Researcher: The target is an autophagy-related protein from Steinernema, possibly a single domain of it, and the binder is a nanobody. Both are numbered sequentially, without antibody numbering.

Target sequence: MSSFTPFKKLHSLEKRKSLHEELTRNCPDSFPVICEKSSSSTMPHLVKPRFVVKGKLTVGNFIRHVRARLALTEEETIFVFVKNTIPQMTTTIGELYYKHAEEDGFLYMTYQEESVYGN

Starting nanobody: EVQLVESGGGLVQAGESLRLSCAASGSLSNIFLMGWYRQPPGKQREGVAAILGRDLIVYAESVKGRFAISKANAKNTVYLQMNSLRPEDTAVYYCKVLIRGTAYWGQGTQVTVSS

A model of the two together, with the target as the first chain:
Amino acid sequence: MSSFTPFKKLHSLEKRKSLHEELTRNCPDSFPVICEKSSSSTMPHLVKPRFVVKGKLTVGNFIRHVRARLALTEEETIFVFVKNTIPQMTTTIGELYYKHAEEDGFLYMTYQEESVYGN
Amino acid sequence: EVQLVESGGGLVQAGESLRLSCAASGSLSNIFLMGWYRQPPGKQREGVAAILGRDLIVYAESVKGRFAISKANAKNTVYLQMNSLRPEDTAVYYCKVLIRGTAYWGQGTQVTVSS
Repeated sequence: MSSFTPFKKLHSLEKRKSLHEELTRNCPDSFPVICEKSSSSTMPHLVKPRFVVKGKLTVGNFIRHVRARLALTEEETIFVFVKNTIPQMTTTIGELYYKHAEEDGFLYMTYQEESVYGN
Repeated sequence: EVQLVESGGGLVQAGESLRLSCAASGSLSNIFLMGWYRQPPGKQREGVAAILGRDLIVYAESVKGRFAISKANAKNTVYLQMNSLRPEDTAVYYCKVLIRGTAYWGQGTQVTVSS
């Protein structure tokens, strides 16, 4: 059972812009990311879907942070999507942010379990 | 309350170079992004190069090794040096800044590269 509300529905555009300004005011090397469960996934929702990460962090290392927040075992694998594509593990958050951040200043990602794509 | 003035576009032959500049003025506290996007004929606007946060530089793959972005902080100006230009670099080039969660765009400057 979930009482989850997506970040974009929880906050208006103006509020999300204000949150971006707040998050980046004193941390110019940090990039705001929202990572939420894909609608087609059966995985649990992240309790804290907002991440503030360094731009040089790779996607591979970012996924380790997502796995930790989900308390996943070694046997559990997830994919992360940006704009319906799976980024390369060596791509940096800064590169993804530049290419895909939305008008509110946030980079949006989704996660999903491997078994949906491994079939 | 933020104004962007772009310059440096034009018509050149393939293999030549251009340098674009974009000067920002107005209420400029907390600039998070200064950079360049382009819109090729009949296509959607795409990223070219940007300086994010303090000094993180990013490029689109199609321009790596040919284009160089830089800035002059005292002038709040960002530059795009475009070398080895190709016909596919033909586009309207737009300057963008992101300040306090709000994006501001320049009016655009045409770059045309003939074969």

Where is the site?

Modeller: It spans helical target residues, including H20, E21, T24 and G94, E95, Y97, Y98, a strand carrying F31, and loops containing D29 and K56. All structures and outcomes here are calculated, so changes in binding are predictions, never measurements. Each round mutates the parent sequence, the best nanobody so far, and is compared with it.

Researcher: The first round is L56->H, in CDR2, where leucine rests against target F31, G55 and K56. What happens?

Modeller: The calculation disfavors it, and the complex has no reliable placement. Histidine is more polar and probably suits the phenyl ring and lysine stem less well.

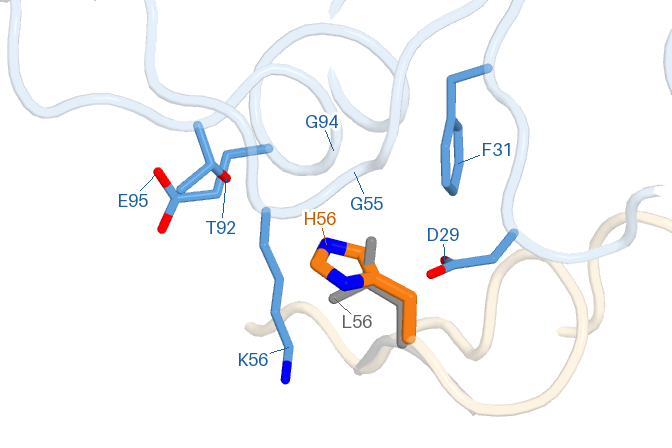
L56->H near target F31, G55 and K56, with the old side chain gray, the new one orange and target residues blue. The close-ups each come from a single predicted structure, whose polar contacts are dashed; the discussion ignores those that don't recur across predictions.

Researcher: And A50->M/T102->E? A50, in CDR2, lies against target Y98, while T102, in CDR3, grazes target K17.

Modeller: Binding is predicted to weaken greatly, leaving the arrangement uncertain. Methionine may crowd the tyrosine, but the two mutations cannot be separated.

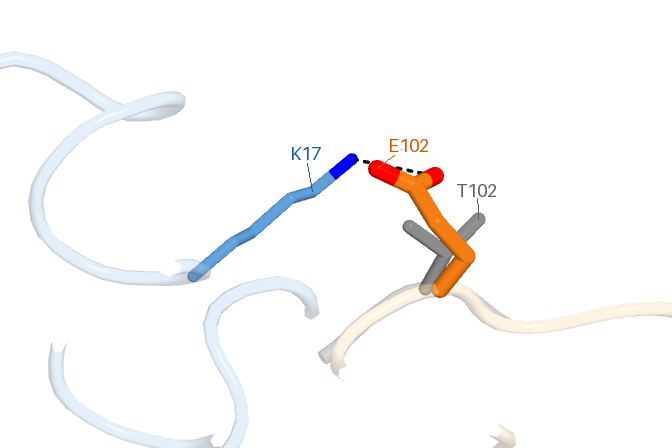
T102->E beside target K17.

Researcher: What about A50->R/G53->S? Besides the alanine against target Y98, this changes a CDR2 glycine that brushes target P28 and F31.

Modeller: The pair is much less likely to bind, by the model, which cannot settle on a structure. Arginine's bulk and charge or the loss of glycine's flexibility could be responsible.

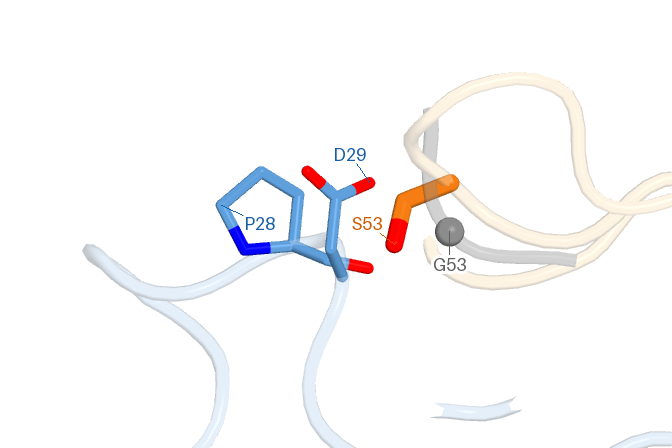
G53->S near target P28 and D29, with the variant laid onto the parent's pose.

Researcher: L52 in CDR2 sits against target F31 and G94. How does L52->K fare?

Modeller: The predicted effect is strongly negative, and no dependable docking emerges. Burying a charge against this nonpolar patch is probably costly.

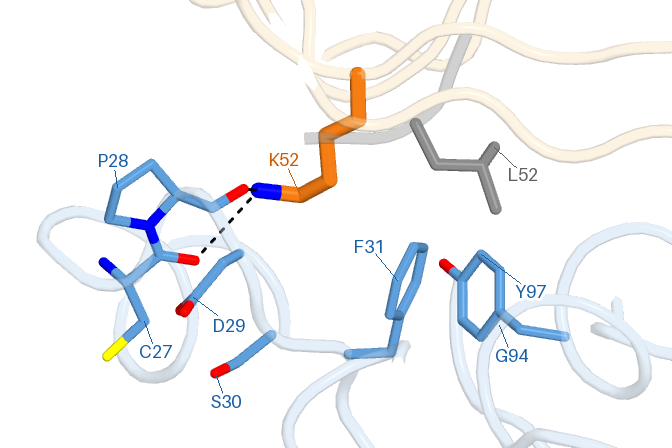
L52->K among target F31, G94 and Y97.

Researcher: Next is A50->Y alone, at the contact with target Y98.

Modeller: It is heavily disfavored by the calculation. The new contacts are unresolved, but a second ring may simply not fit where a methyl group meets the target tyrosine.

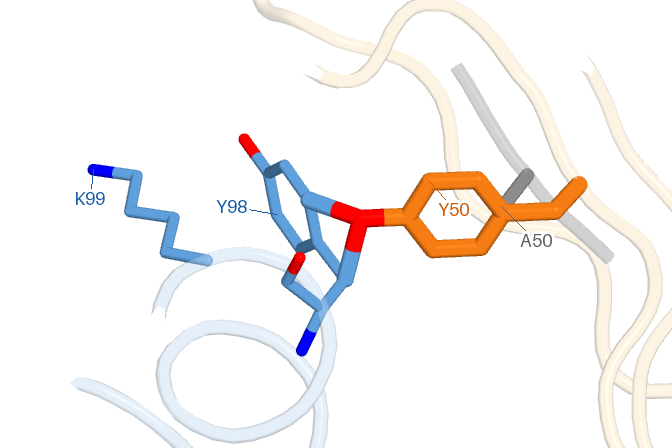
A50->Y beside target Y98 and K99.

Researcher: What does G53->Y do, given the glycine's light contact with target P28 and F31?

Modeller: The modelled interaction gets much weaker, with no trustworthy geometry. The loop may need a residue without a side chain here, for clearance or for its backbone angles.

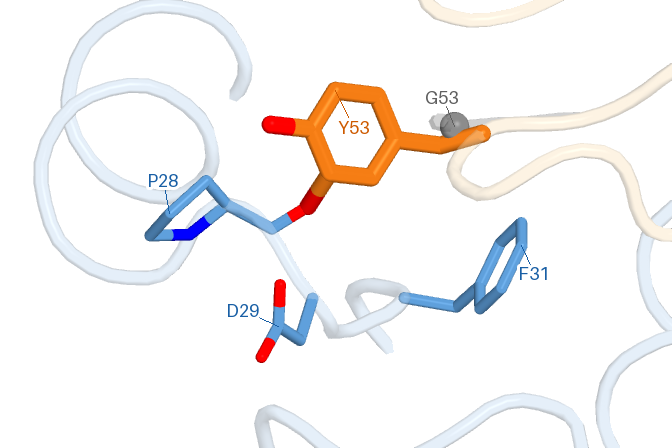
G53->Y near target P28, D29 and F31.

Researcher: Consider L52->F/R54->Q, both in CDR2. The leucine touches target F31 and G94, and the arginine forms a salt bridge with target D29.

Modeller: Together they are predicted to weaken binding sharply, and the fit is undetermined. Glutamine gives up the charge pairing and phenylalanine may be too bulky, though neither can be blamed individually.

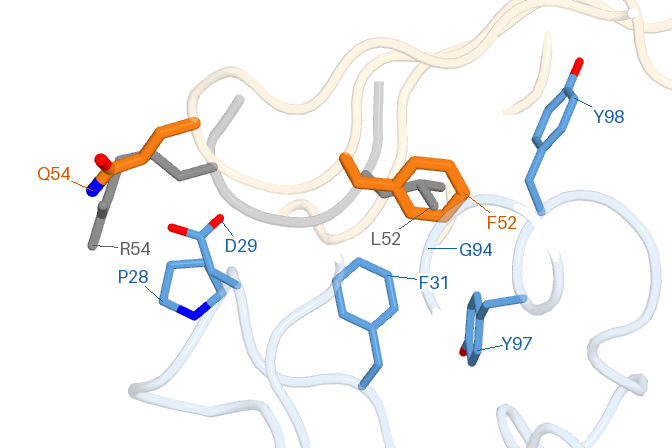
L52->F/R54->Q near target D29, F31 and G94.

Researcher: And F32->L/A50->Y? F32, in CDR1, lies against target H20, T24, F31 and Y97, and A50 against target Y98.

Modeller: The model makes this far less likely to bind and cannot place it reliably. A50->Y alone has a similar predicted effect, so this says little about the leucine.

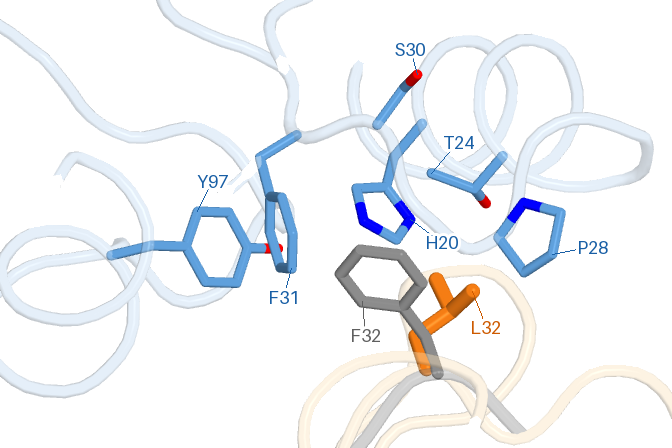
F32->L near target H20, T24, F31 and Y97, with the variant overlaid on the parent's pose.

Researcher: What of A50->V, a modest enlargement next to target Y98?

Modeller: The predicted effect is large and negative, again without a settled structure. Valine keeps the nonpolar character, which suggests that space is the constraint.

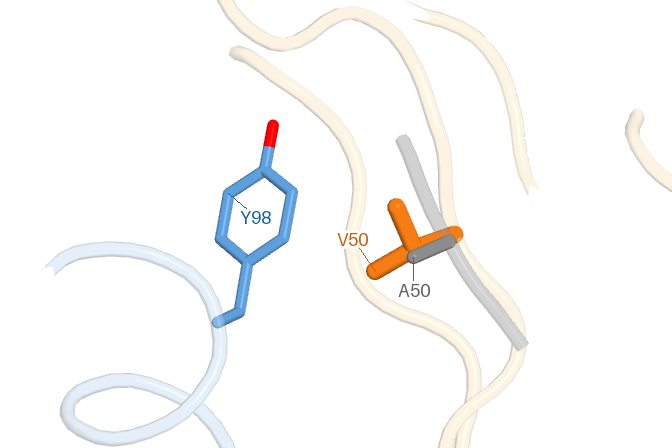
A50->V next to target Y98.

Researcher: Then comes R54->I/L98->I. R54 pairs with target D29, and binder L98, in CDR3, just reaches target H20 and Y97.

Modeller: The calculation disfavors the pair and leaves its contacts uncertain. Losing the salt bridge is a plausible cause, although this round does not isolate it.

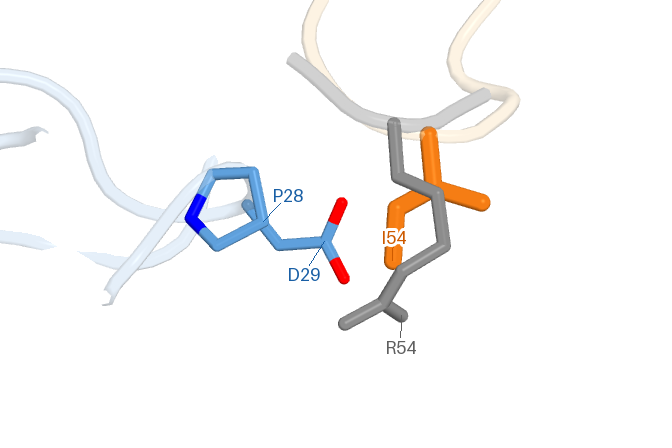
R54->I near target P28 and D29.

Researcher: How about R54->F by itself, at that salt bridge with target D29?

Modeller: The modelled interaction gets weaker, and its geometry is unclear. A ring offers bulk but no positive charge, so the aspartate probably prefers a basic partner.

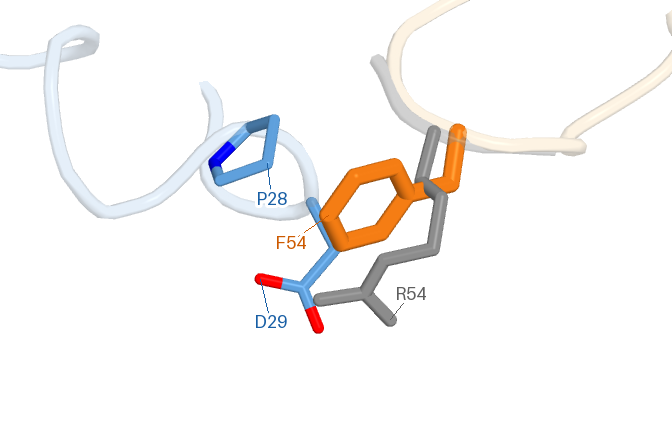
R54->F near target P28 and D29.

Researcher: And G53->N/R100->S? The glycine skims target P28 and F31, and R100, in CDR3, leans on target E21.

Modeller: This is predicted to weaken binding, with no firm placement. It fits a preference for glycine at binder position 53, but serine could also contribute by giving up packing.

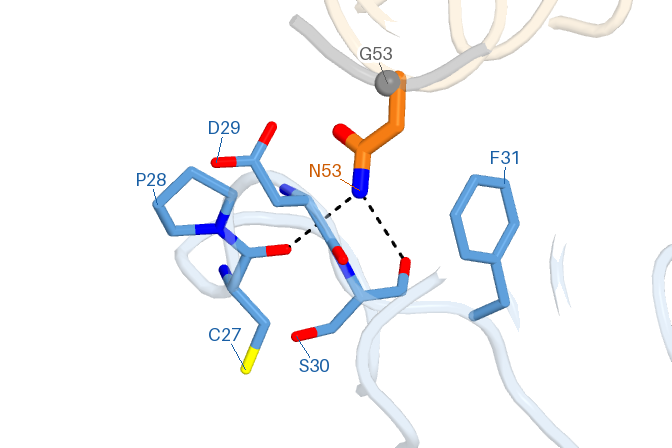
G53->N near target P28, D29 and F31.

Researcher: What does R100->P do to that contact with target E21?

Modeller: It is favored by the calculation and becomes the parent sequence. Proline packs against target E21, T24 and R25, and the backbone of binder G101 gains a hydrogen bond to target H20. Binder F32 trades target H20 for S30 and P32, while binder L56 loses target F31. The rigid ring may hold CDR3 in a shape that suits the helix.

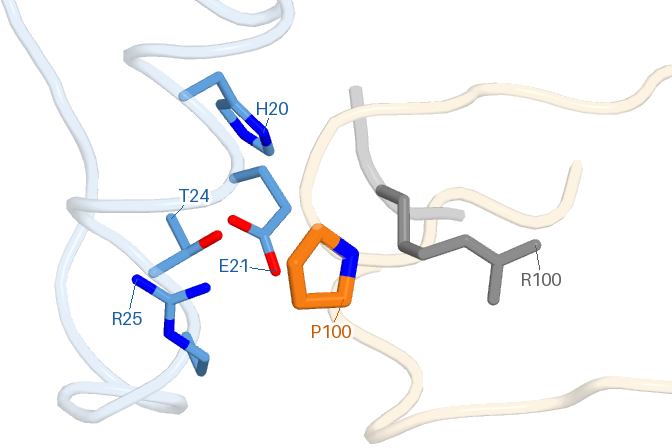
R100->P beside target H20, E21, T24 and R25.

Researcher: Next is L52->Y/L56->I. L52 touches target F31 and G94, and L56 now rests on target G55.

Modeller: The modelled interaction gets far weaker, and no reliable complex forms. As in the round with phenylalanine, an aromatic ring at binder position 52 may be too large, but both come with a second mutation.

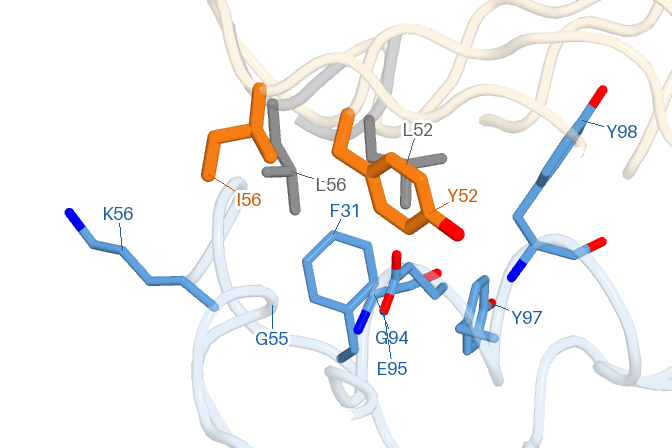
L52->Y/L56->I near target F31, G55 and G94, with the variant superimposed on the parent's pose.

Researcher: What about G101->S, in CDR3, where the backbone hydrogen-bonds to target H20?

Modeller: Its predicted effect is strongly negative. Serine only grazes target H20 and E21, and the hydrogen bond disappears. Binder L98 also loses its packing on target H20, and binder P100 on target T24. Even a small side chain seems to push the loop off the helix.

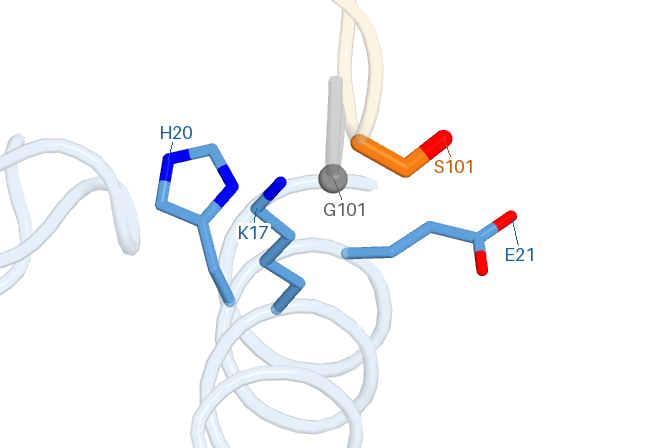
G101->S near target K17, H20 and E21.

Researcher: And L98->I/A103->H, both in CDR3? Binder L98 now packs against target H20 and Y97, while A103 has no consistent contact.

Modeller: The pair is more likely to bind, by the model, and both mutations enter the parent sequence. Isoleucine touches the same residues more lightly, and histidine reaches target E103. Binder K64 regains a salt bridge with target E95, while binder F32 loses target P32. Histidine may offer the glutamate a polar partner, but the credit cannot be divided.

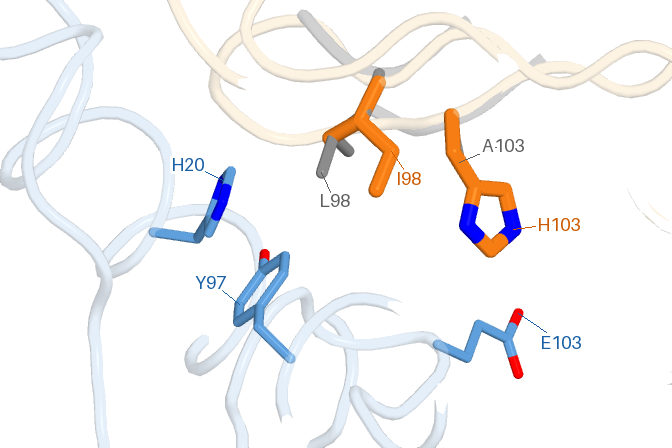
L98->I/A103->H near target H20, Y97 and E103.

Researcher: What happens with F32->M? The ring currently contacts target T24, P28, F31 and Y97.

Modeller: It is predicted to strengthen binding greatly and is carried forward. Methionine lies against target H20, T24 and F31. Binder L33 now packs on target Y98 and binder I98 on target Y97. Binder D55 forms a salt bridge with target K56, though the one between binder K64 and target E95 goes. A flexible nonpolar chain probably lets the surrounding surfaces settle closer than the rigid ring does.

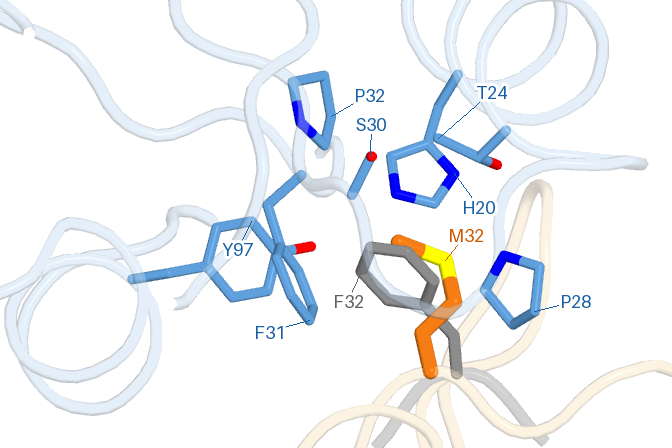
F32->M among target H20, T24, F31 and Y97.

Researcher: How does A50->L fare, with the alanine still against target Y98?

Modeller: The calculation strongly disfavors it. Leucine still touches target Y98, but that tyrosine loses its hydrogen bonds to the binder backbone at W36 and V48, and its packing with binder Y37. The extra bulk apparently displaces it from the framework, consistent with every other enlargement at this position.

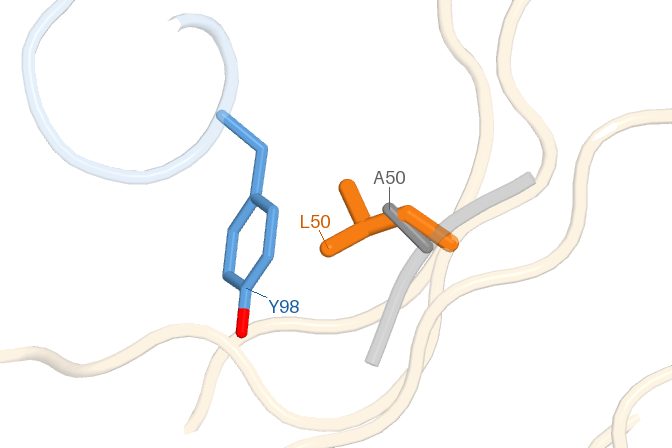
A50->L beside target Y98.

Researcher: And L33->Y, in CDR1, where leucine also touches target Y98?

Modeller: The modelled interaction becomes much weaker. The new ring keeps that contact, but target Y98 loses its hydrogen bonds to the binder backbone at W36 and A49, along with packing against binder Y37. Crowding from this side probably unseats it too.

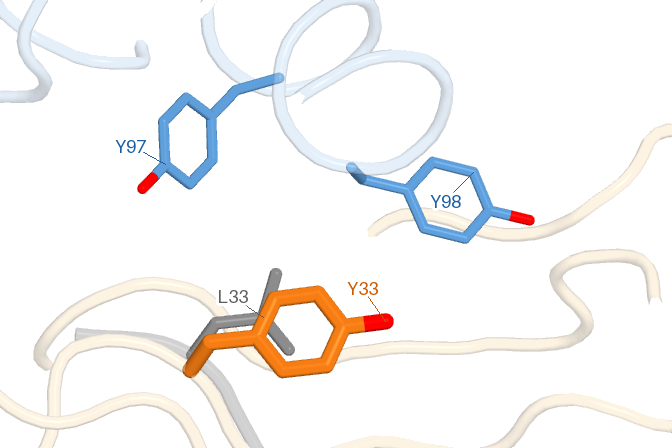
L33->Y near target Y97 and Y98.

Researcher: Which design comes out best overall?

Modeller: The one carrying F32->M/L98->I/R100->P/A103->H. It is far more likely to bind than the start, by the model, and its interface is predicted with confidence.

Final nanobody: EVQLVESGGGLVQAGESLRLSCAASGSLSNIMLMGWYRQPPGKQREGVAAILGRDLIVYAESVKGRFAISKANAKNTVYLQMNSLRPEDTAVYYCKVIIPGTHYWGQGTQVTVSS

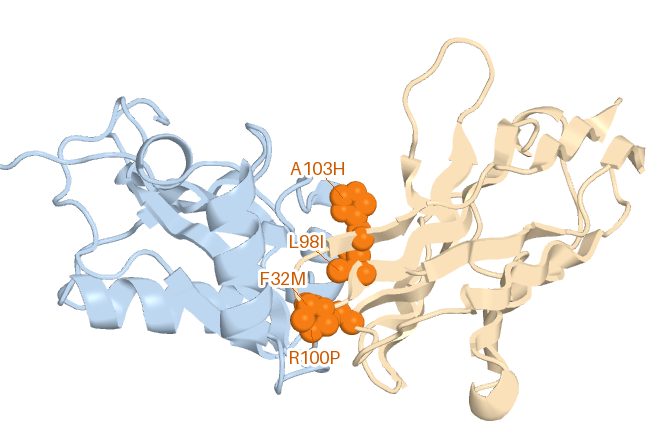
The final complex, with the target pale blue, the binder pale orange and side chains that differ from the start as orange spheres.

Researcher: So what does this target want from a binder?

Modeller: The predictions favor a snug pocket for target Y98, lined by binder L33, Y37, A50 and V58, with backbone hydrogen bonds from binder W36, V48 and A49. Alanine at position 50 and leucine at 33 appear to leave the room it needs.

Around target F31, they favor nonpolar, nonaromatic binder side chains: flexible methionine at 32 and leucine at 52, with leucine at 56 nearby. In CDR2 they also favor G53 and a positive R54 facing target D29. Against the target helix bearing H20 and T24, they favor binder P100 followed by G101, whose backbone supplies a hydrogen bond. Binder I98 and H103 are supported only as a pair.

The calculations argue against crowding target Y98, putting charge at binder position 52, replacing either of those glycines, or removing the charge opposite target D29.